# Mutations in a helical minibinder against an AraC/XylS-type HTH protein

The starting design is a 68-residue helical minibinder, and modelling finds no settled way for it to sit on its target. The target is an HTH araC/xylS-type domain-containing protein, possibly just one domain of it.

Target sequence: MKEKRVSALNAEIAEKRRLMRAAYGKACISPTELAAEVGYSPHARFGDMWAQRNGIPPVQLGPRKRVYEIDLVAKAIVQARGMC

Starting design: SKVEEFLRRVKEILRDDPKLFREYKEKFRNAKSLDELENVLFRLIMKIKSNRDVHRVMHAFIEIFLNQ

Computed backbone of the complex, before any changes:
């Protein structure tokens, strides 16, 4: 039972990663894109808030430019569904 | 006011943790700008245990302050 549930969760994560990579065409998304992905207004602050709560470190590209790895975001989105 | 409407919703959402609500109630009332409200919101959602409650608080904030 535990092994079957873990395997199903991993399949959901892999599918979410595939869908997001296809939709965005890139490996990282902006804070604004993250906010929209999780159902908030496309407001960068909300994407940053969601990422910090879910333990996703940003990839800092410059003083005011940060992005989030899709593979980490997708995993966190699927895991957060299990908590609701 | 918008702040009082938001606080009424948050009180209901966080009814199982009234101490957390009381800790943040005055912080929201004392905020003087949208930026300050967002900073208080950020600190609050880090302390909420339930992802469902975080989602409800975030949507209430967006509805009250950003869409109306």
């Amino acid at each position: 039972m535990k092994e079957k549930r873990v395997s199903a969760l991993n399949a959901e994560i892999a599918e979410k990663r595939r869908l997001m990579r296809a939709a965005y065409g890139k490996a990282c998304i902006s804070p604004t894109e993250l906010a929209a992905e999780v159902g908030y207004s496309p407001h960068a602050r909300f994407g940053d808030m969601w990422a910090q709560r879910n333990g996703i470190p940003p990839v800092q590209l410059g003083p005011r430019k940060r992005v989030y790895e899709i593979d980490l975001v997708a995993k966190a989105i699927v895991q957060a569904r299990g908590m609701c | 006011s918008k702040v009082e409407e938001f606080l009424r919703r948050v009180k209901e959402i966080l009814r199982d943790d009234p101490k957390l609500f009381r800790e943040y109630k005055e912080k929201f009332r004392n905020a003087k700008s949208l930026d300050e409200l967002e900073n208080v919101l950020f600190r609050l959602i880090m302390k909420i245990k339930s992802n469902r409650d975080v989602h409800r608080v975030m949507h209430a904030f967006i509805e009250i302050f950003l869409n109306q």

All structures here are computer models, and the effects on binding are predicted from their interfaces, not measured. Each variant is made from and compared with the reference, the best design up to that point. Residues belong to the binder unless marked as the target's.

## Isoleucine in place of Val54, arginine in place of Ile62

Both residues lie in helix 4, with no assignable contacts in the starting design. The prediction for the pair: probably a worse binder. The variant also lacks a reliable pose, so contacts cannot explain the result, and the starting design remains the reference.

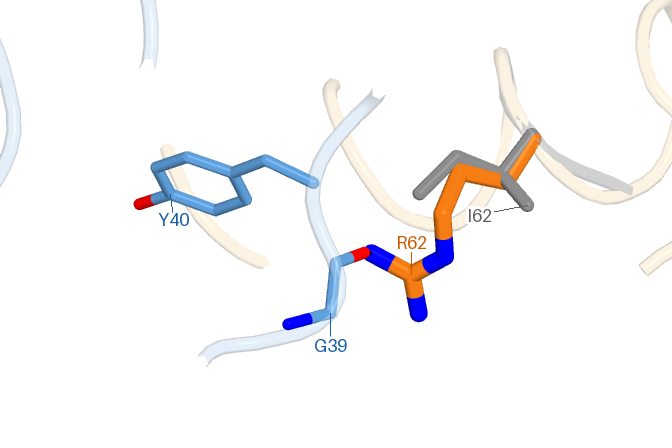
Arginine (orange) in place of Ile62 (gray) near target Gly39 and Tyr40 (blue), with the old binder laid onto the new pose. These views use one predicted model apiece and draw its polar contacts as dashes; the discussion ignores those that don't recur across predictions.

## Alanine in place of Val10, lysine in place of His59

Val10 is in helix 1 and His59 in helix 4, neither with a known partner. It seems that these mutations, placed in the reference, favor predicted binding. The binder now takes a defined pose, in which Lys59 hydrogen-bonds to the backbone of target Gly39 and Ala10 makes no consistent contact. The bond may help seat helix 4, but neither mutation is tested alone. Both are carried forward.

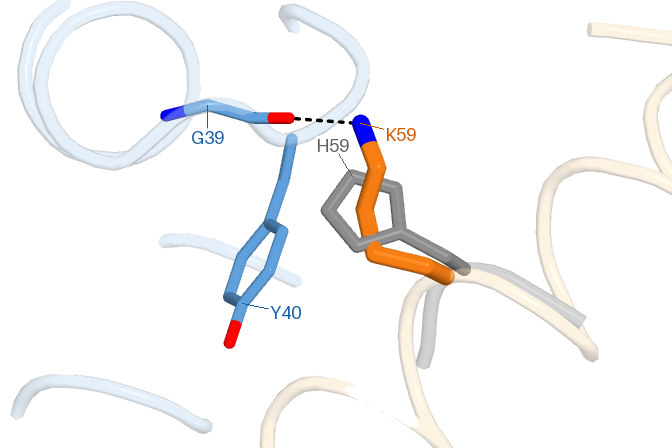
Lysine in place of His59, with target Gly39 and Tyr40.

## Methionine in place of Phe42

Phe42, in helix 3, rests against target Met49 and Gln52. Methionine here is predicted to improve binding. It keeps both partners, and binder Glu38 gains a contact with target Met49. A flexible chain may fit the target helix more closely than a rigid ring does. Met42 joins the reference.

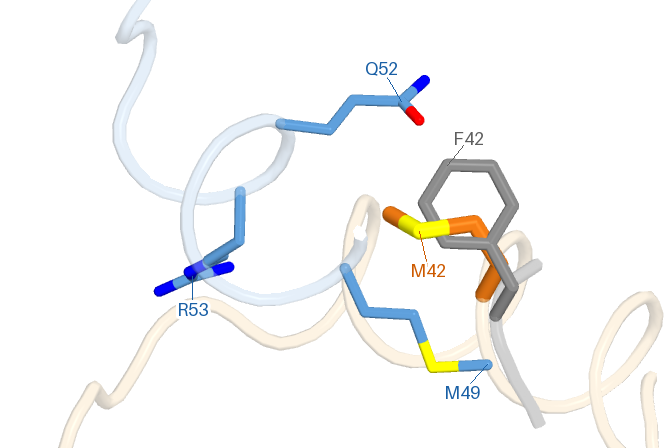
Methionine in place of Phe42, with target Met49, Gln52 and Arg53.

## Alanine in place of Met58

Met58 reaches from helix 4 to target Tyr40, Phe46 and Met49. The forecast for alanine: probably a far worse binder. No dependable pose remains, likely because a methyl group cannot fill the space among these three largely nonpolar side chains.

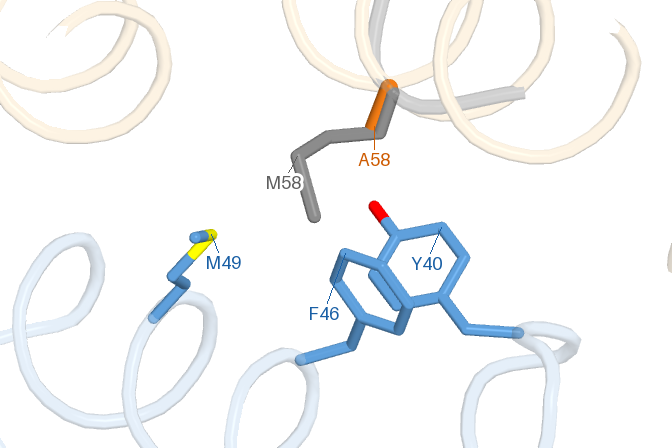
Alanine in place of Met58, laid onto the earlier pose, with target Tyr40, Phe46 and Met49.

## Methionine in place of Leu41

Leu41, in helix 3, touches target Met49. In the models, methionine here seems highly unfavorable to binding. The binder loses its defined placement even though the side chain stays hydrophobic, which suggests that leucine's branched shape matters.

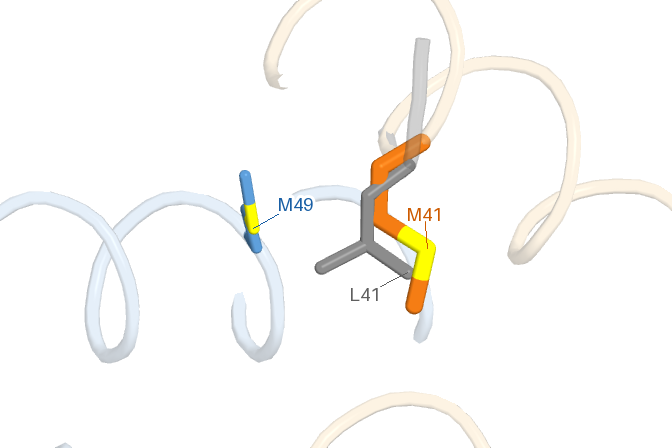
Methionine in place of Leu41, with target Met49.

## Proline in place of Met46

Met46, in helix 3, lies against target Gln52 and Arg53. Proline is predicted to weaken binding greatly. The variant has no settled pose. Proline removes the long side chain and lacks the backbone NH used in helical hydrogen bonds, and either could be responsible.

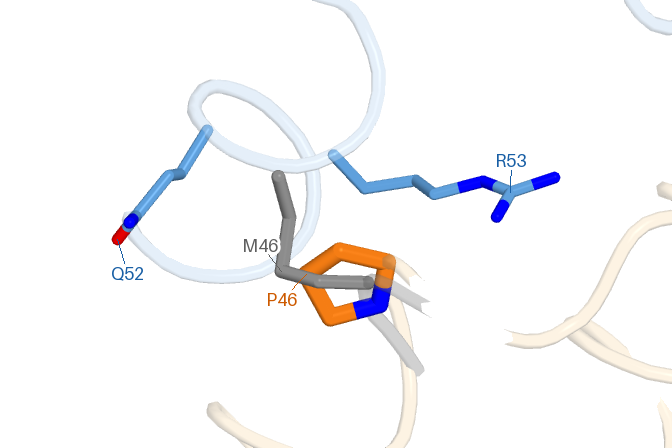
Proline in place of Met46, laid onto the earlier pose, with target Gln52 and Arg53.

## Leucine in place of Val54

Val54, in helix 4, contacts target Arg53. The computed verdict on leucine: probably a worse binder. Leu54 still meets that arginine, but Glu38 loses its packing with target Met49, as does Lys59 with target Tyr40. The larger side chain may nudge the binder away, and valine stays.

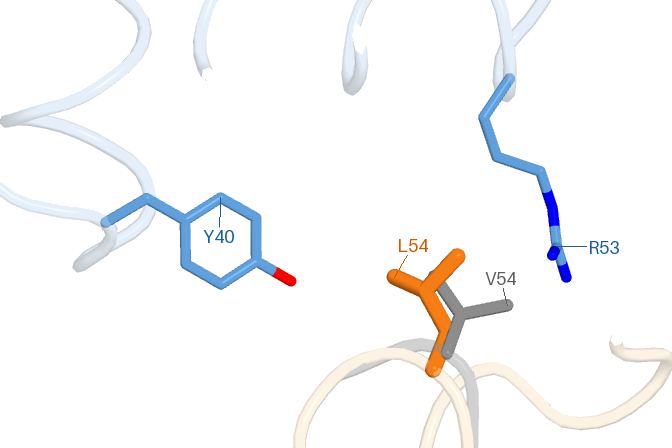
Leucine in place of Val54, with target Tyr40 and Arg53.

## Glutamine in place of Met58

The reference's Met58 sits among target Tyr40, Phe46 and Met49. It seems that glutamine here is very unfavorable to modelled binding. No clear pose emerges. Glutamine is close to methionine in length but polar, so this result and the alanine one suggest a need for both bulk and hydrophobicity.

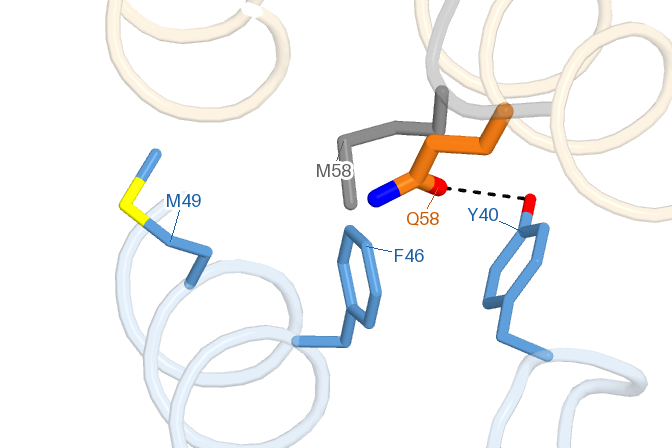
Glutamine in place of Met58, with target Tyr40, Phe46 and Met49.

## Tryptophan in place of Phe61

Phe61, in helix 4, meets target Phe46. Tryptophan sharply weakens predicted binding. The binder can no longer be placed reliably, perhaps because the larger indole does not fit where the phenyl ring does.

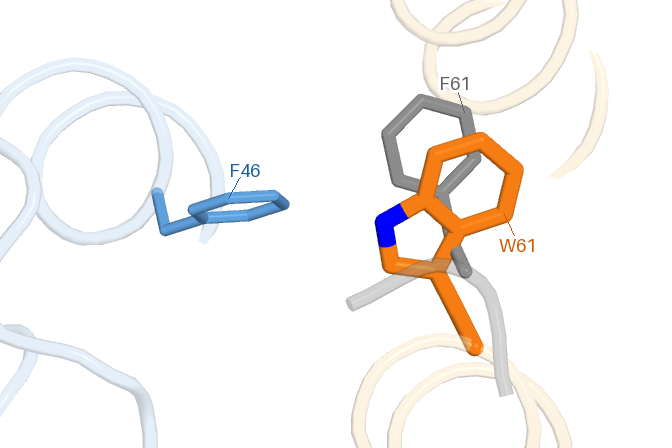
Tryptophan in place of Phe61, with target Phe46.

## Alanine in place of Ile62

Ile62, in helix 4, contacts target Tyr40 and Phe46. The prediction for alanine: probably a better binder. Ala62 keeps only target Phe46, and Lys59 gives up its hydrogen bond to target Gly39 and its packing with target Tyr40. In exchange, Glu38 hydrogen-bonds to target His43, Leu66 settles against the same histidine, and Asn51 reaches target Met83. A smaller side chain apparently lets the binder seat itself differently. Ala62 is carried forward.

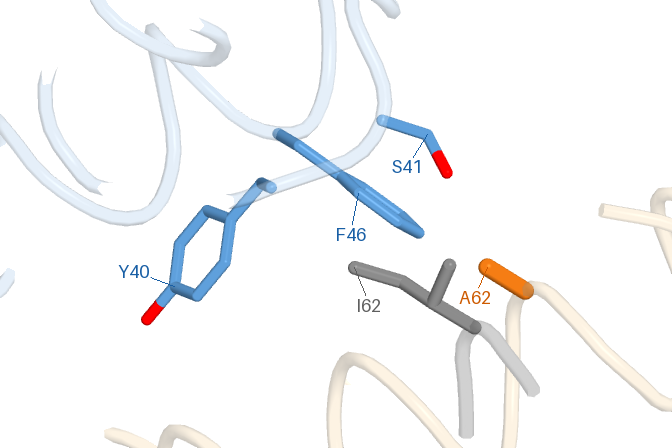
Alanine in place of Ile62, with target Tyr40, Ser41 and Phe46.

## Arginine in place of Leu41, glutamate in place of Ile48

Leu41 leans on target Met49, while Ile48, in the loop after helix 3, hydrogen-bonds through its backbone to target Arg53. Together the mutations seem strongly unfavorable to computed binding. The pose becomes indeterminate. A charge in the nonpolar contact at position 41 is a plausible cause, though the glutamate may contribute.

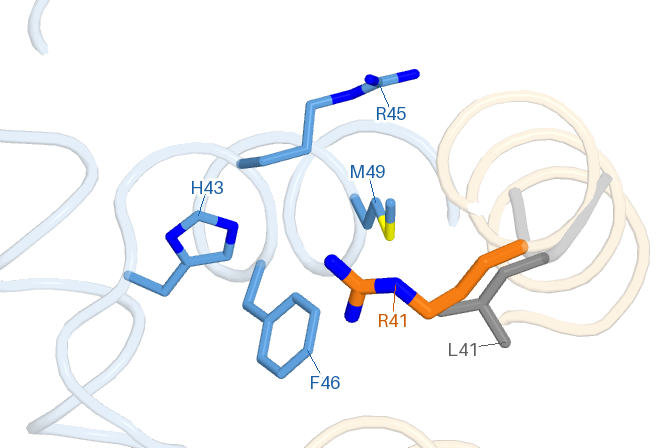
Arginine in place of Leu41, laid onto the earlier pose, with target His43, Arg45, Phe46 and Met49.

## Glutamate in place of both Arg52 and Leu66

In helix 4, Arg52 grazes target Cys84 and Leu66 rests on target His43 and Phe46. The pair is expected to weaken binding severely. Neither glutamate holds a lasting contact, and the binder shifts. Glu38, Leu41 and Met42 move onto target Phe46, leaving target Arg45, Met49 and Gln52 respectively. Losing leucine's nonpolar surface may drive the shift, but the two effects cannot be separated.

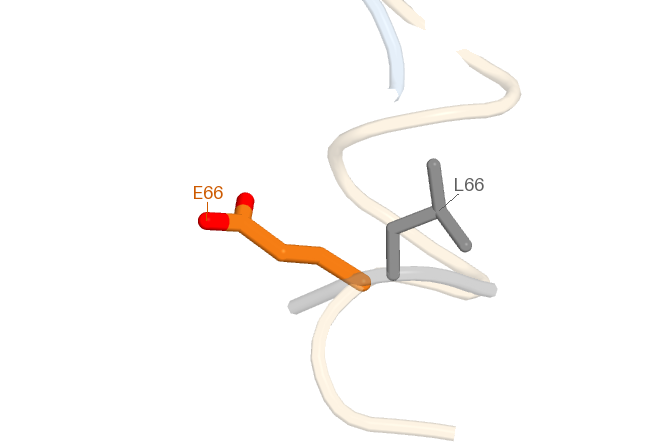
Glutamate in place of Leu66, with the old binder laid onto the new pose and no target residue close enough to draw.

## Phenylalanine in place of Met42

Met42 contacts target Met49 and Gln52. Restoring the original phenylalanine greatly weakens predicted binding. No reliable pose is found, although an earlier reference had one with this ring. The seating adopted with Ala62 may leave less room for it.

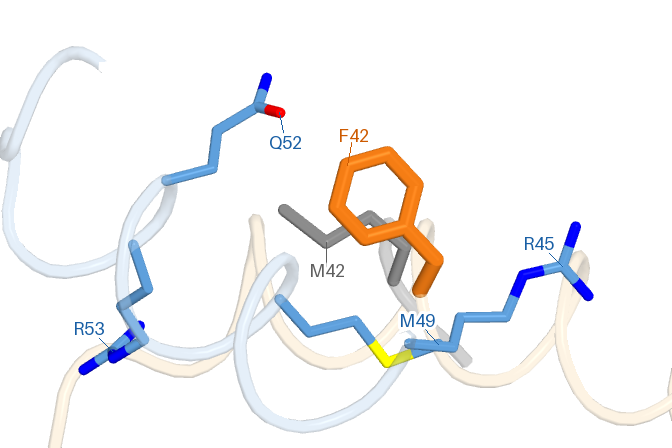
Phenylalanine in place of Met42, with target Arg45, Met49, Gln52 and Arg53.

## Leucine in place of Lys59

Lys59 now only brushes target Gly39. The forecast for leucine: probably a neutral change. Leu59 makes glancing contact with target Gly39 and Tyr40, so the position appears peripheral in this pose. The reference keeps lysine.

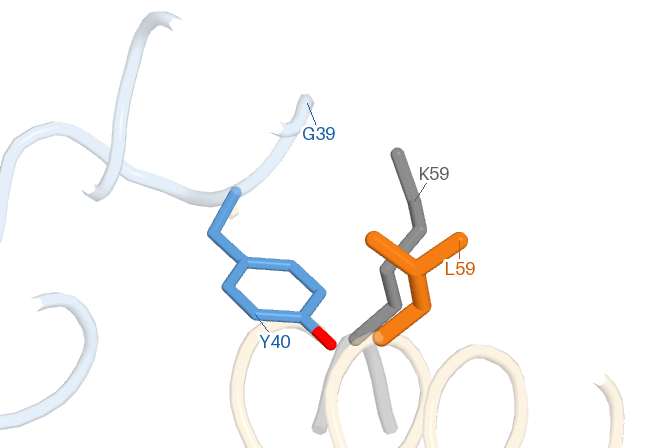
Leucine in place of Lys59, with target Gly39 and Tyr40.

## Leucine in place of Val54, with Ala62 present

Val54 still lies against target Arg53. It seems that leucine, placed in this reference, is very unfavorable to predicted binding. This time the binder has no defined pose. Both leucine variants fit the idea that space here is limited.

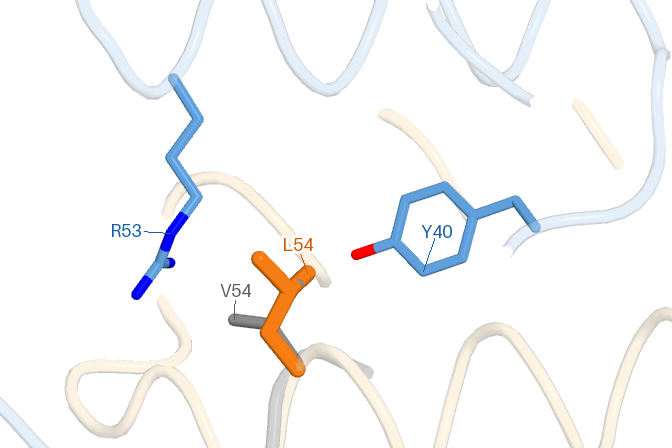
Leucine in place of Val54, with target Tyr40 and Arg53.

## Alanine in place of Ile48, aspartate in place of His55

The backbone of Ile48 bonds to target Arg53, and His55, in helix 4, rests on target Gly39 and Tyr40. The pair is predicted to improve binding greatly. Ala48 keeps the backbone bond, while Asp55 both packs against and hydrogen-bonds to target Tyr40. Hydrogen bonds from the Lys49 backbone to target Arg53 and from Gln68 to target Ser41 are lost. A carboxylate is a good acceptor for a tyrosine hydroxyl, which may explain the gain, although neither mutation is isolated. Both enter the reference.

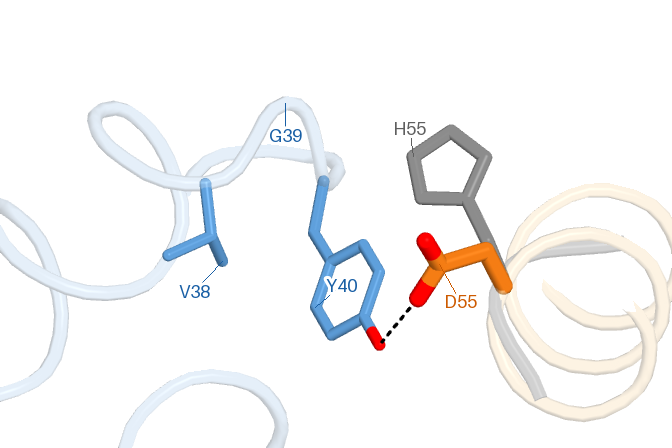
Aspartate in place of His55, with target Val38, Gly39 and Tyr40.

## Proline in place of Lys49

Lys49, in the loop between helices 3 and 4, has only slight contact with target Arg53. The computed verdict on proline: probably a neutral change. Pro49 touches that arginine just as lightly, and the loop presumably accommodates its constrained backbone. Lysine is retained.

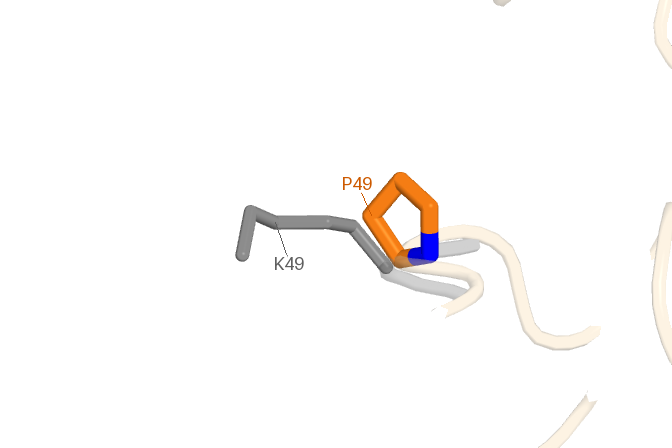
Proline in place of Lys49, with no target residue close enough to draw.

## Glutamate in place of Asp55, arginine in place of Gln68

Asp55 packs against and bonds to target Tyr40, and the terminal Gln68 touches target Ser41. In the models, this pair seems highly unfavorable to binding. The variant finds no stable placement. Glutamate's extra methylene may misalign the bond to the tyrosine, but the arginine could also be responsible.

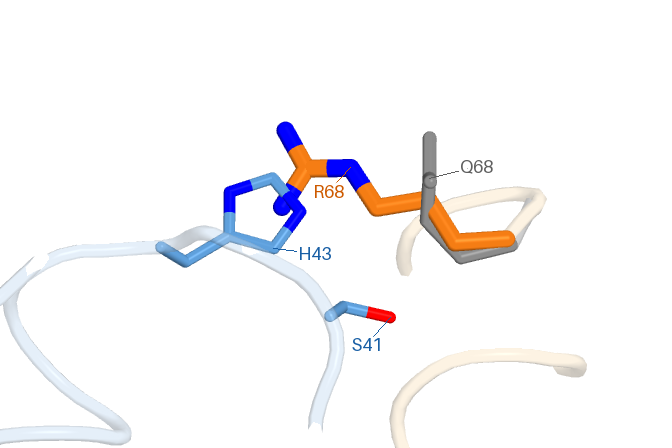
Arginine in place of Gln68, laid onto the earlier pose, with target Ser41 and His43.

## Proline in place of Met46, with Ala48, Asp55 and Ala62 present

Met46 still contacts target Gln52 and Arg53. Proline greatly weakens modelled binding here too. Pro46 has no persistent partner and the binder shifts. Glu38, Leu41 and Met42 lose their packing with target Arg45, Met49 and Gln52 respectively. Glu38 and Met42 now meet target Phe46, and Met42 also meets target Arg45. Lost packing and a distorted helix 3 are again the likely causes.

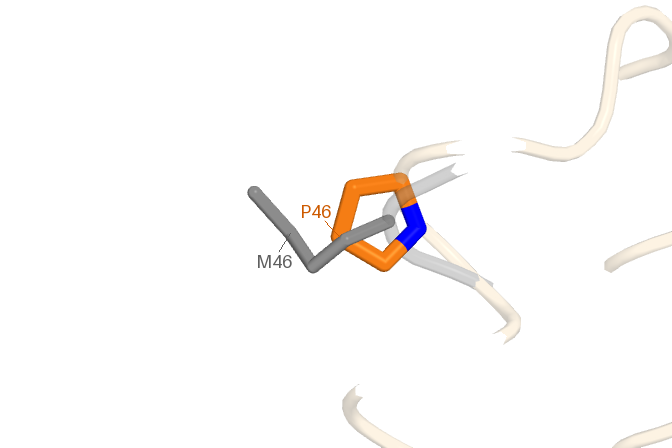
Proline in place of Met46, with the old binder laid onto the new pose and no target residue close enough to draw.

## The resulting design and what the target wants

The best design carries Ala10, Met42, Ala48, Asp55, Lys59 and Ala62. It is predicted to bind far better than the starting design, through a confidently modelled interface.

Final design: SKVEEFLRRAKEILRDDPKLFREYKEKFRNAKSLDELENVLMRLIMKAKSNRDVDRVMKAFAEIFLNQ

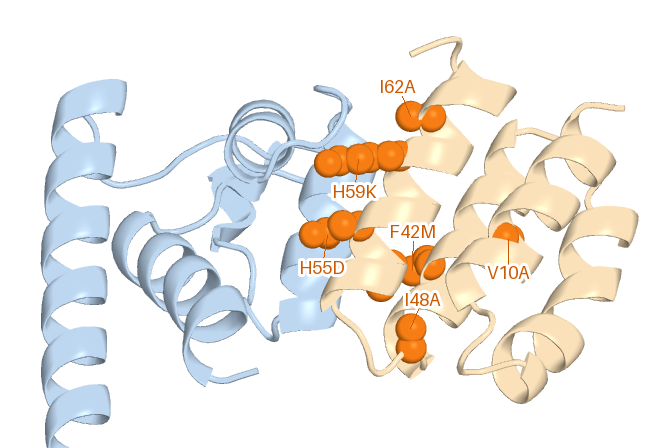
The final complex, with the target pale blue, the binder pale orange and the side chains that differ from the start as orange spheres.

The predictions favor a binder whose helices 3 and 4 cover target Tyr40, Phe46 and Met49 with closely fitted nonpolar side chains. Methionine at 58 touches all three, supported by leucine at 41, a flexible methionine at 42, phenylalanine at 61 and leucine at 66. Smaller residues are preferred at two positions, valine at 54 and alanine at 62.

Polar contacts surround this core in the final model. Asp55 bonds to target Tyr40, while target Arg45 forms a salt bridge with Glu38 and a hydrogen bond with Asn39. Target Arg53 bonds to Asn51 and the backbones of Ile45 and Ala48, with Met46 and Val54 packed alongside. Of these polar side chains, only position 55 is varied, and never alone.

The predictions tolerate proline at loop position 49 and leucine at 59. They disfavor proline at helical position 46, a short or polar residue at 58, methionine at 41, phenylalanine at 42 and extra bulk at 54 or 61. Charges at 41 and 66 and a longer acid at 55 also look best avoided, although that evidence comes only from paired mutations.